# Minibinder replacements against a Xanthomonadaceae DUF2489 domain-containing protein

The target is a DUF2489 domain-containing protein from Xanthomonadaceae.

Target sequence: MTQHMSHEEYIQSVRTRVVEICSGILDGTFPVLEGCRLLSSLRWEAQVDQSDTDFDTFTAIDSETDALPIGEVRRNWDPEALQALEPEIRSATEWASSLALPACKAVVQRFGA

Starting binder sequence: NLKEKIEAGKRYALRVARLEGMLVHALTEDTEHGASDEALQSVVDSYLKEKKAATEKFLRAIA

Predicted structure:
Amino acid sequence: MTQHMSHEEYIQSVRTRVVEICSGILDGTFPVLEGCRLLSSLRWEAQVDQSDTDFDTFTAIDSETDALPIGEVRRNWDPEALQALEPEIRSATEWASSLALPACKAVVQRFGA
Amino acid sequence: NLKEKIEAGKRYALRVARLEGMLVHALTEDTEHGASDEALQSVVDSYLKEKKAATEKFLRAIA
């Protein structure tokens, strides 16, 4: 594959990434909050229908947790502040898993896993 | 209370900043790959929809 790709090929590469993230959430190898944040950001480039309820779920989780330091931004936070937030992050993770797992399963099925 | 409203404002500002970064990134990537005008418009429409939802959520929190 060349380094120059058509928009359709780009969309497929983004959708492959979506499947990789969803699969990681399903099998427990990818953090659910970080995954939902990424999935919410990828939906635009993946050309997902604006009414897609599975991606609406990812967006809702992302929106509800957008103040929490997850993923790479954690290194910019005071370690004591991070420690104080860990119970809230853990609680949000449990809540998010209950919503995200069914949505991830549906997306993997729809996107060709 | 006032503390909750201040926190809602911070969350709103962070959400909007992230949505604008996503818009710039998606428009840049799609344009670089030759996206149609329709595909670019779809990105803009998605941005406007999600920004509207974030604004409505913020307004409810400070009502």

All structures and binding changes here are computed predictions, not experimental observations.

## Asp30→Phe

The template, meaning the best design so far, is at first the starting binder. Its Asp30, in the first helix, hydrogen-bonds to and rests against target His7. Would Asp30→Phe help or hurt the interaction?

Prediction: Help. Phe30 gives up the hydrogen bond but lies against target His7, Tyr10, Glu45 and Gln47, while binder Arg18 loses contact with target Arg37. A broad ring probably covers this partly aromatic patch better than a small acid does. This design becomes the template.

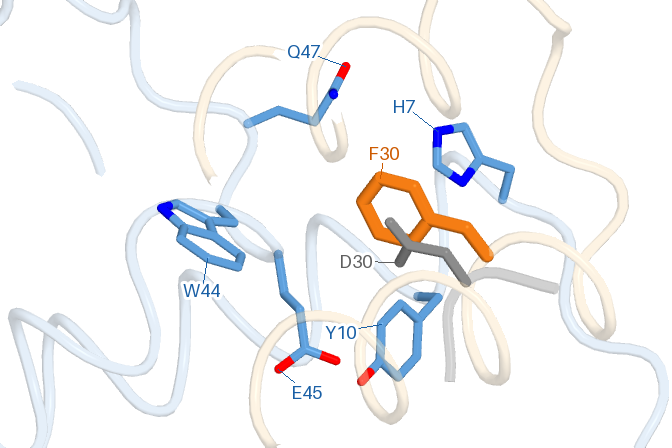
Asp30→Phe with target His7, Tyr10, Glu45 and Gln47; in close-ups the old side chain is gray, the new one orange and target residues blue. The close-ups each come from a single predicted structure, whose polar contacts are dashed; the text goes by what most predictions agree on, which may be fewer bonds.

## His25→Arg

Binder His25, in the first helix, hydrogen-bonds to target Glu45. What is the verdict on His25→Arg: tighter, looser or the same binding?

Prediction: Much tighter. Arg25 lies along Glu45 and forms a salt bridge with it. Farther away, binder Arg11 and Arg15 gain contacts around target Ser63 and Asp66. Arginine's reach and charge plausibly suit Glu45 and help seat the whole helix. The replacement is carried forward.

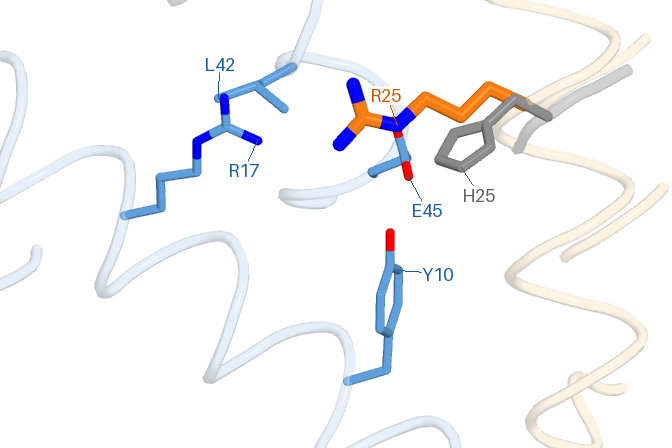
His25→Arg with target Tyr10, Arg17, Leu42 and Glu45.

## Arg18→His

Binder Arg18, in the first helix, forms a salt bridge with target Asp62, hydrogen-bonds to the Asp66 backbone and sits against Arg37 despite their like charges. Does Arg18→His reduce affinity?

Prediction: Yes, affinity seems to fall sharply. His18 makes no lasting contact with the target, and binder Arg15 lets go of target Ser63 and Asp66. Histidine is probably too short, and too seldom charged, to hold this acidic patch. Arg18 stays.

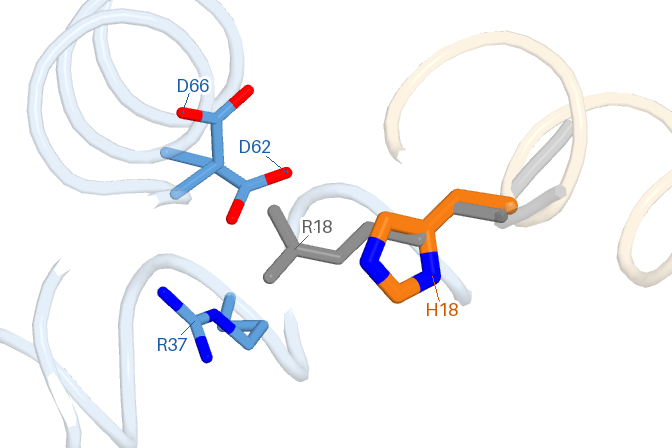
Arg18→His with target Arg37, Asp62 and Asp66.

## Met22→Tyr

Binder Met22, midway along the first helix, nestles against target Ser41 and Trp44. Would Met22→Tyr make a stronger or weaker binder?

Prediction: Weaker. Tyr22 keeps both contacts and adds a hydrogen bond to target Asp62. Binder Leu14, Arg15 and Arg18 gain contacts too, but Arg11 loses its bonds to target Ser63 and Asp66. The rigid ring may shift the helix, at a cost the new contacts do not repay. The template keeps Met22.

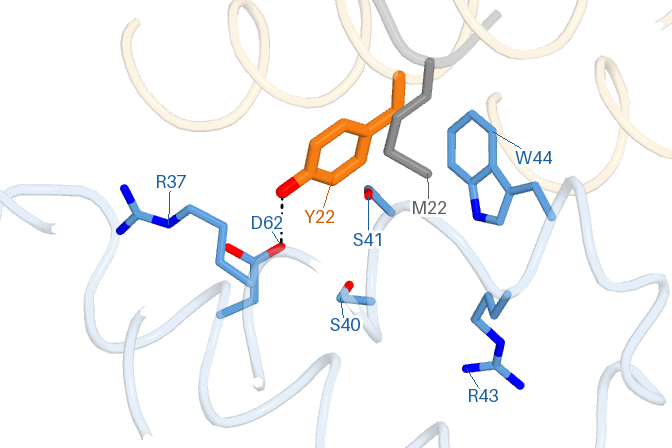
Met22→Tyr with target Ser41, Trp44 and Asp62.

## Arg11→Met

Binder Arg11, early in the first helix, hydrogen-bonds to the backbone of target Ser63 and forms a salt bridge with Asp66. Does the Arg11→Met design outperform the template at binding?

Prediction: No, it underperforms badly. Met11 touches target Asp66 and Ala67 but makes neither polar bond. The site appears to need a positively charged hydrogen-bond donor, and length alone is no substitute. The replacement is dropped.

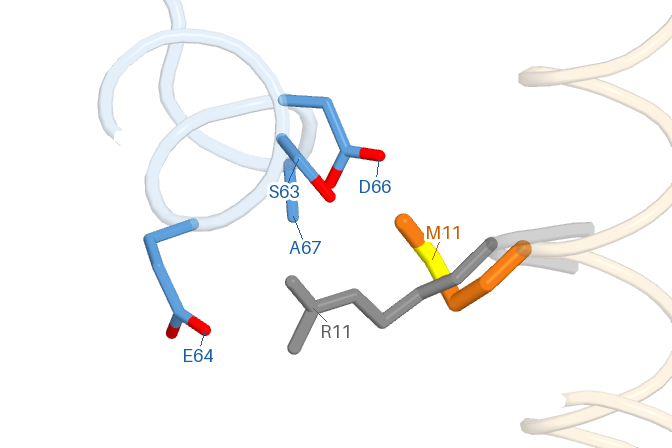
Arg11→Met with target Ser63, Asp66 and Ala67.

## Arg18→Trp and His33→Leu

Binder Arg18 engages target Arg37, Asp62 and Asp66. Binder His33, at the end of the first helix, rests on target Met5 and Tyr10 and shares a backbone hydrogen bond with His7. Is binding preserved with Arg18→Trp and His33→Leu?

Prediction: No, it is greatly reduced. The binder finds no reliable placement, so its new contacts cannot be described. Losing the charge that pairs with Asp62 is a plausible cause, but this design cannot separate the two replacements. Neither is kept.

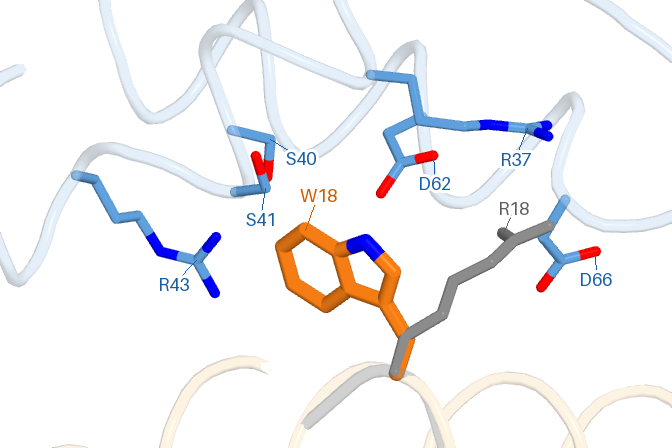
Arg18→Trp, laid onto the template's pose, with target Arg37, Asp62 and Asp66.

## Arg18→Asn

In the template, Arg18 pairs with target Asp62 and also contacts Arg37 and Asp66. Would Arg18→Asn help or hurt the interaction?

Prediction: Hurt. Asn18 only grazes Asp62, and binder Arg11 and Arg15 lose salt bridges to target Asp66 and Asp62, respectively. A short, neutral amide apparently cannot stand in for a long, charged side chain, and the neighbors suffer with it. The template is unchanged.

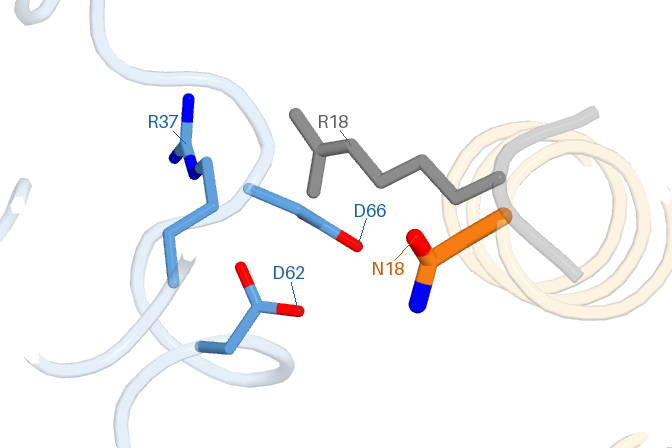
Arg18→Asn with target Arg37, Asp62 and Asp66.

## Leu23→Met and Ala35→Thr

Binder Leu23, in the first helix, just brushes target Trp44, while Ala35, in the loop between the helices, sits against target His7. What is the verdict on Leu23→Met with Ala35→Thr: tighter, looser or the same?

Prediction: Much looser. No dependable bound arrangement emerges, leaving no contacts to explain the loss. Branched threonine might crowd His7, or methionine might disturb the binder's own packing, but neither is tested alone. Both are discarded.

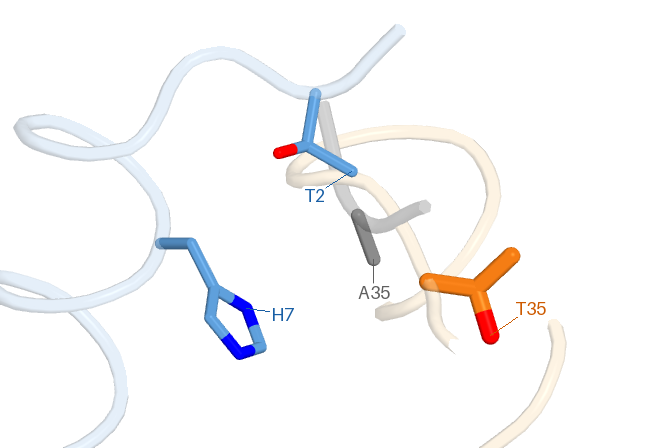
Ala35→Thr with target Thr2 and His7.

## His33→Leu

Binder His33 touches target Met5 and Tyr10, and its backbone bonds to that of His7. Does His33→Leu on its own reduce affinity?

Prediction: Yes, affinity seems to drop steeply. Leu33 touches Met5, His7 and Tyr10, but the backbone hydrogen bond disappears, and distant binder Arg11 and Arg15 lose contacts around target Ser63 and Asp66. Histidine's flat, polar ring may position this end of the helix in a way that leucine cannot. His33 remains.

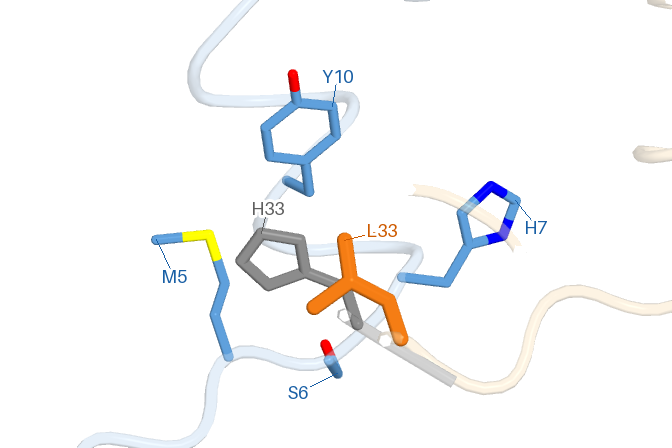
His33→Leu with target Met5, His7 and Tyr10.

## Arg25→Lys

Binder Arg25 lies along target Glu45 and forms a salt bridge with it. Would Arg25→Lys give a stronger or weaker binder?

Prediction: Weaker. Lys25 keeps the salt bridge but not the close packing. Binder Ala26 also leaves Glu45, and Arg11 and Glu50 lose hydrogen bonds to target Ser63 and Trp44, respectively. This suggests that arginine's broad, flat tip contributes something beyond charge. Arg25 is retained.

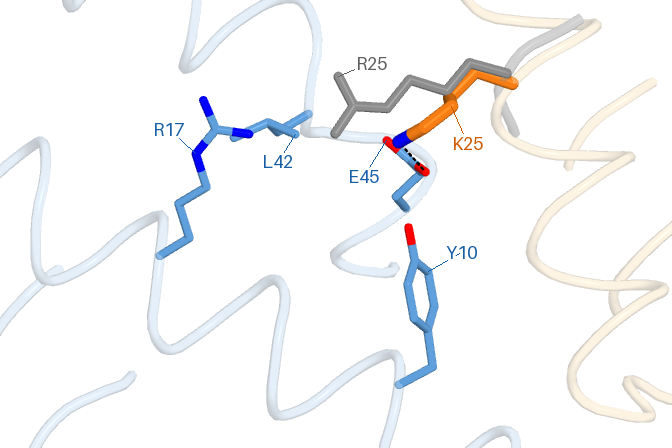
Arg25→Lys with target Tyr10, Arg17, Leu42 and Glu45.

## Arg11→Lys and Leu14→Arg

Binder Arg11 bonds to the target's Ser63 backbone and to Asp66. One helical turn along, Leu14 scarcely reaches target Asp66 and Ala67. Does the design with Arg11→Lys and Leu14→Arg outperform the template?

Prediction: Yes, it outperforms. Lys11 preserves both bonds, while Arg14 settles against Asp66 and Ala67 and forms its own salt bridge with Asp66. Binder Arg15 loses its contacts with target Asp62, Ser63 and Asp66. The positive charges may now be better placed around Asp66, though the credit belongs to the pair. Both replacements enter the template.

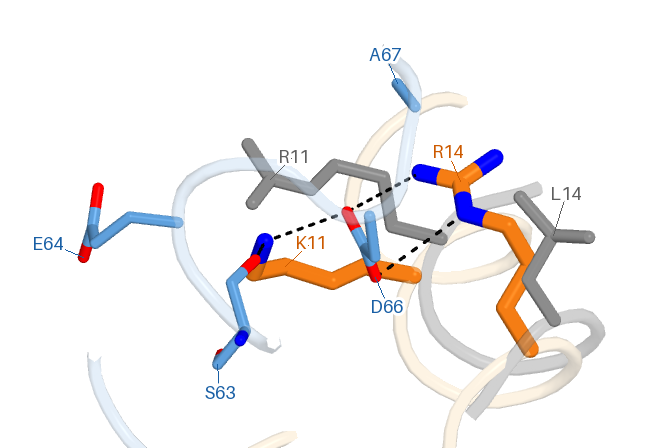
Arg11→Lys and Leu14→Arg with target Ser63, Asp66 and Ala67.

## Glu29→Leu

Binder Glu29, late in the first helix, leans on target Tyr10. Is binding preserved with Glu29→Leu?

Prediction: No, it is reduced. Leu29 still touches Tyr10, while binder Ala26 slips off target Glu45. The contacts say little about why, though this position may prefer a flexible side chain with a polar tip. Glu29 stays.

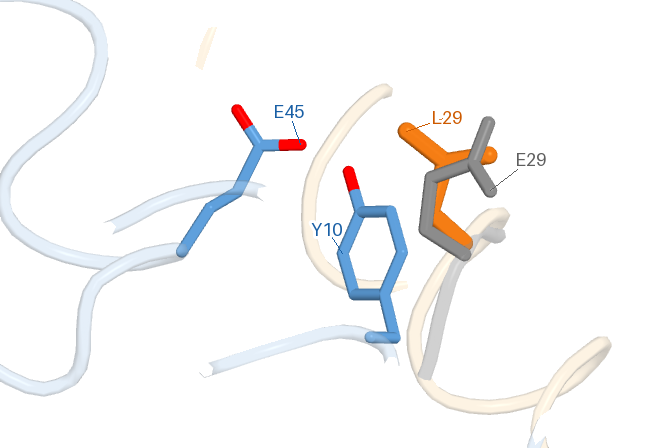
Glu29→Leu with target Tyr10 and Glu45.

## Ala39→Leu

Binder Ala39, in the second helix, makes only glancing contact with target His7 and Gln47. Would Ala39→Leu help or hurt?

Prediction: Neither, really. Leu39 reaches both residues properly, but binder Phe30 loses His7 and Ala26 loses target Glu45. The larger side chain seems to trade existing contacts for new ones. The template keeps Ala39.

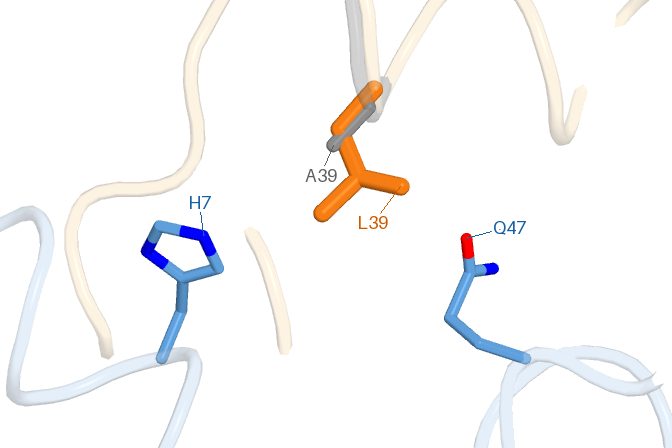
Ala39→Leu with target His7 and Gln47.

## Arg25→Glu and Glu29→Lys

Binder Arg25 pairs with target Glu45 and, in the present template, hydrogen-bonds to the Ser41 backbone. Binder Glu29 rests on target Tyr10. What is the verdict on Arg25→Glu with Glu29→Lys: tighter, looser or the same?

Prediction: About the same. Glu25 loses arginine's bonds and puts a like charge near Glu45, binder Ala26 leaves Glu45, and Lys29 still touches Tyr10. These contacts do not explain the tolerance. Perhaps swapping charges one turn apart preserves the local electrostatic balance; in any case, Arg25 is dispensable in this combination. The template stands.

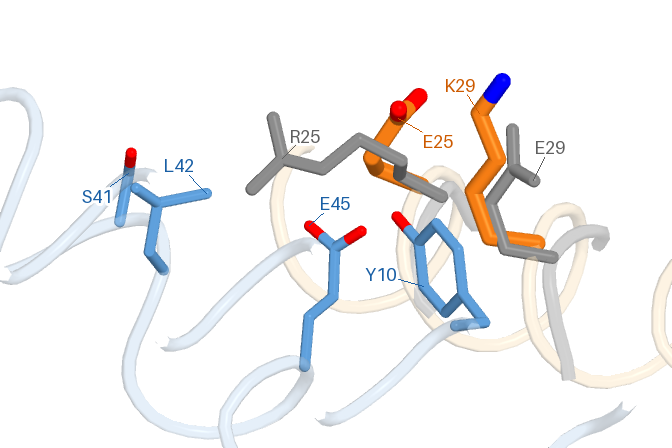
Arg25→Glu and Glu29→Lys with target Tyr10, Ser41 and Glu45.

## Met22→Trp

Binder Met22 fits against target Ser41 and Trp44. Does Met22→Trp reduce affinity?

Prediction: Yes, affinity seems to decrease greatly. Trp22 touches both residues and adds target Ser40, so lost contacts are not the explanation. As with tyrosine, a bulky, rigid ring probably fits less comfortably here than slender, flexible methionine. The replacement is not kept.

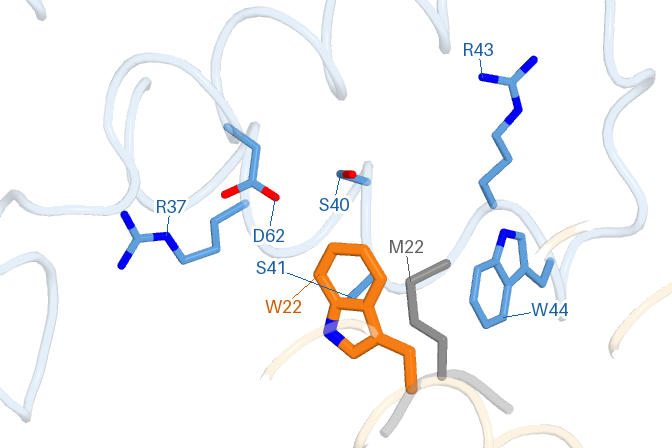
Met22→Trp with target Ser40, Ser41 and Trp44.

## Arg25→Gln and Tyr47→Met

Binder Arg25 holds target Glu45 and the Ser41 backbone, while Tyr47, in the second helix, lies against target Trp44. Would Arg25→Gln with Tyr47→Met make a stronger or weaker binder?

Prediction: Weaker. Gln25 touches and hydrogen-bonds to Glu45, but the salt bridge and the Ser41 bond are gone, as is binder Ala26's contact with Glu45. Met47 still meets Trp44. The uncompensated loss of charge, the loss of an aromatic partner for Trp44, or both could be responsible. Neither replacement is carried forward.

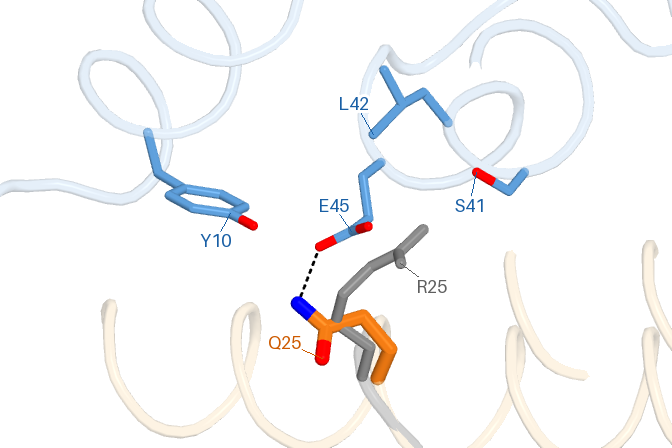
Arg25→Gln with target Ser41 and Glu45.

## Arg18→Lys and Met22→Arg

Binder Arg18 forms a salt bridge with target Asp62 beside Arg37, and binder Met22 contacts target Ser41 and Trp44. Does the design with Arg18→Lys and Met22→Arg outperform the template?

Prediction: No, it falls far short. The binder's position on the target becomes uncertain. Lysine may not reproduce arginine's fit, or a charge at position 22 may be unwelcome so near the target's own arginines; the two effects cannot be told apart. The template is unchanged.

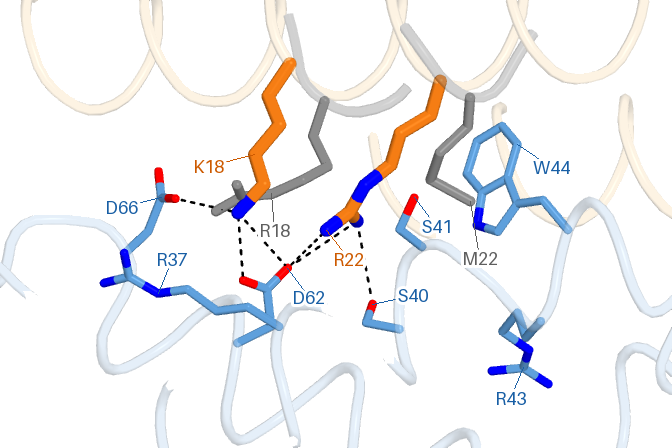
Arg18→Lys and Met22→Arg with target Arg37, Ser41, Arg43, Trp44 and Asp62.

## Lys11→Ala and Arg25→Met

Binder Lys11 bonds to target Ser63 and Asp66, and binder Arg25 to target Ser41 and Glu45. Is binding preserved with Lys11→Ala and Arg25→Met?

Prediction: No, it is severely reduced. Ala11 has no stable target contact, Met25 hardly reaches Glu45, and binder Ala26 loses Glu45 as well. Removing salt bridges at two separate sites probably accounts for the loss, in unknown shares. Both replacements are dropped.

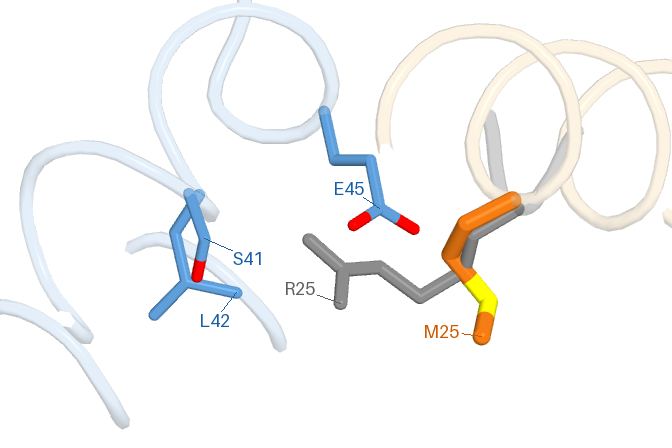
Arg25→Met with target Ser41, Leu42 and Glu45.

## The resulting design

The best design overall carries Arg11→Lys, Leu14→Arg, His25→Arg and Asp30→Phe. It is predicted to bind far better than the starting binder, and its interface is modelled with confidence.

Final binder sequence: NLKEKIEAGKKYARRVARLEGMLVRALTEFTEHGASDEALQSVVDSYLKEKKAATEKFLRAIA

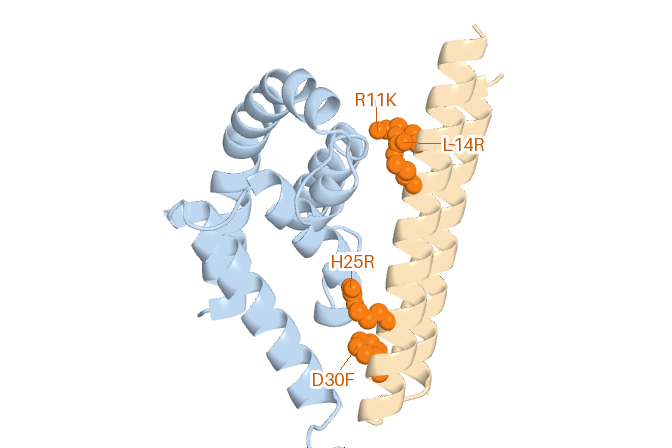
The whole final complex, with the target pale blue, the binder pale orange and side chains that differ from the start as orange spheres.

## What does this target want from a binder?

The predictions favor long, positive side chains facing target Asp62 and Asp66: arginine at binder position 18, and lysine at 11 together with arginine at 14. In the middle, they favor flexible Met22 against target Ser41 and Trp44, with binder Leu19, Ser46, Tyr47 and Glu50 also surrounding Trp44. Arginine is the preferred single replacement at binder position 25, opposite target Glu45, although Glu25 combined with Lys29 does about as well. Near target His7 and Tyr10, they favor aromatic Phe30 and keeping His33 with its backbone hydrogen bond.

The predictions argue against uncharged residues at binder positions 11 and 18, large rings at 22, and leucine at 29 or 33. Extra bulk at 39 brings no computed gain, and a new contact is best judged alongside what the rest of the interface gives up for it.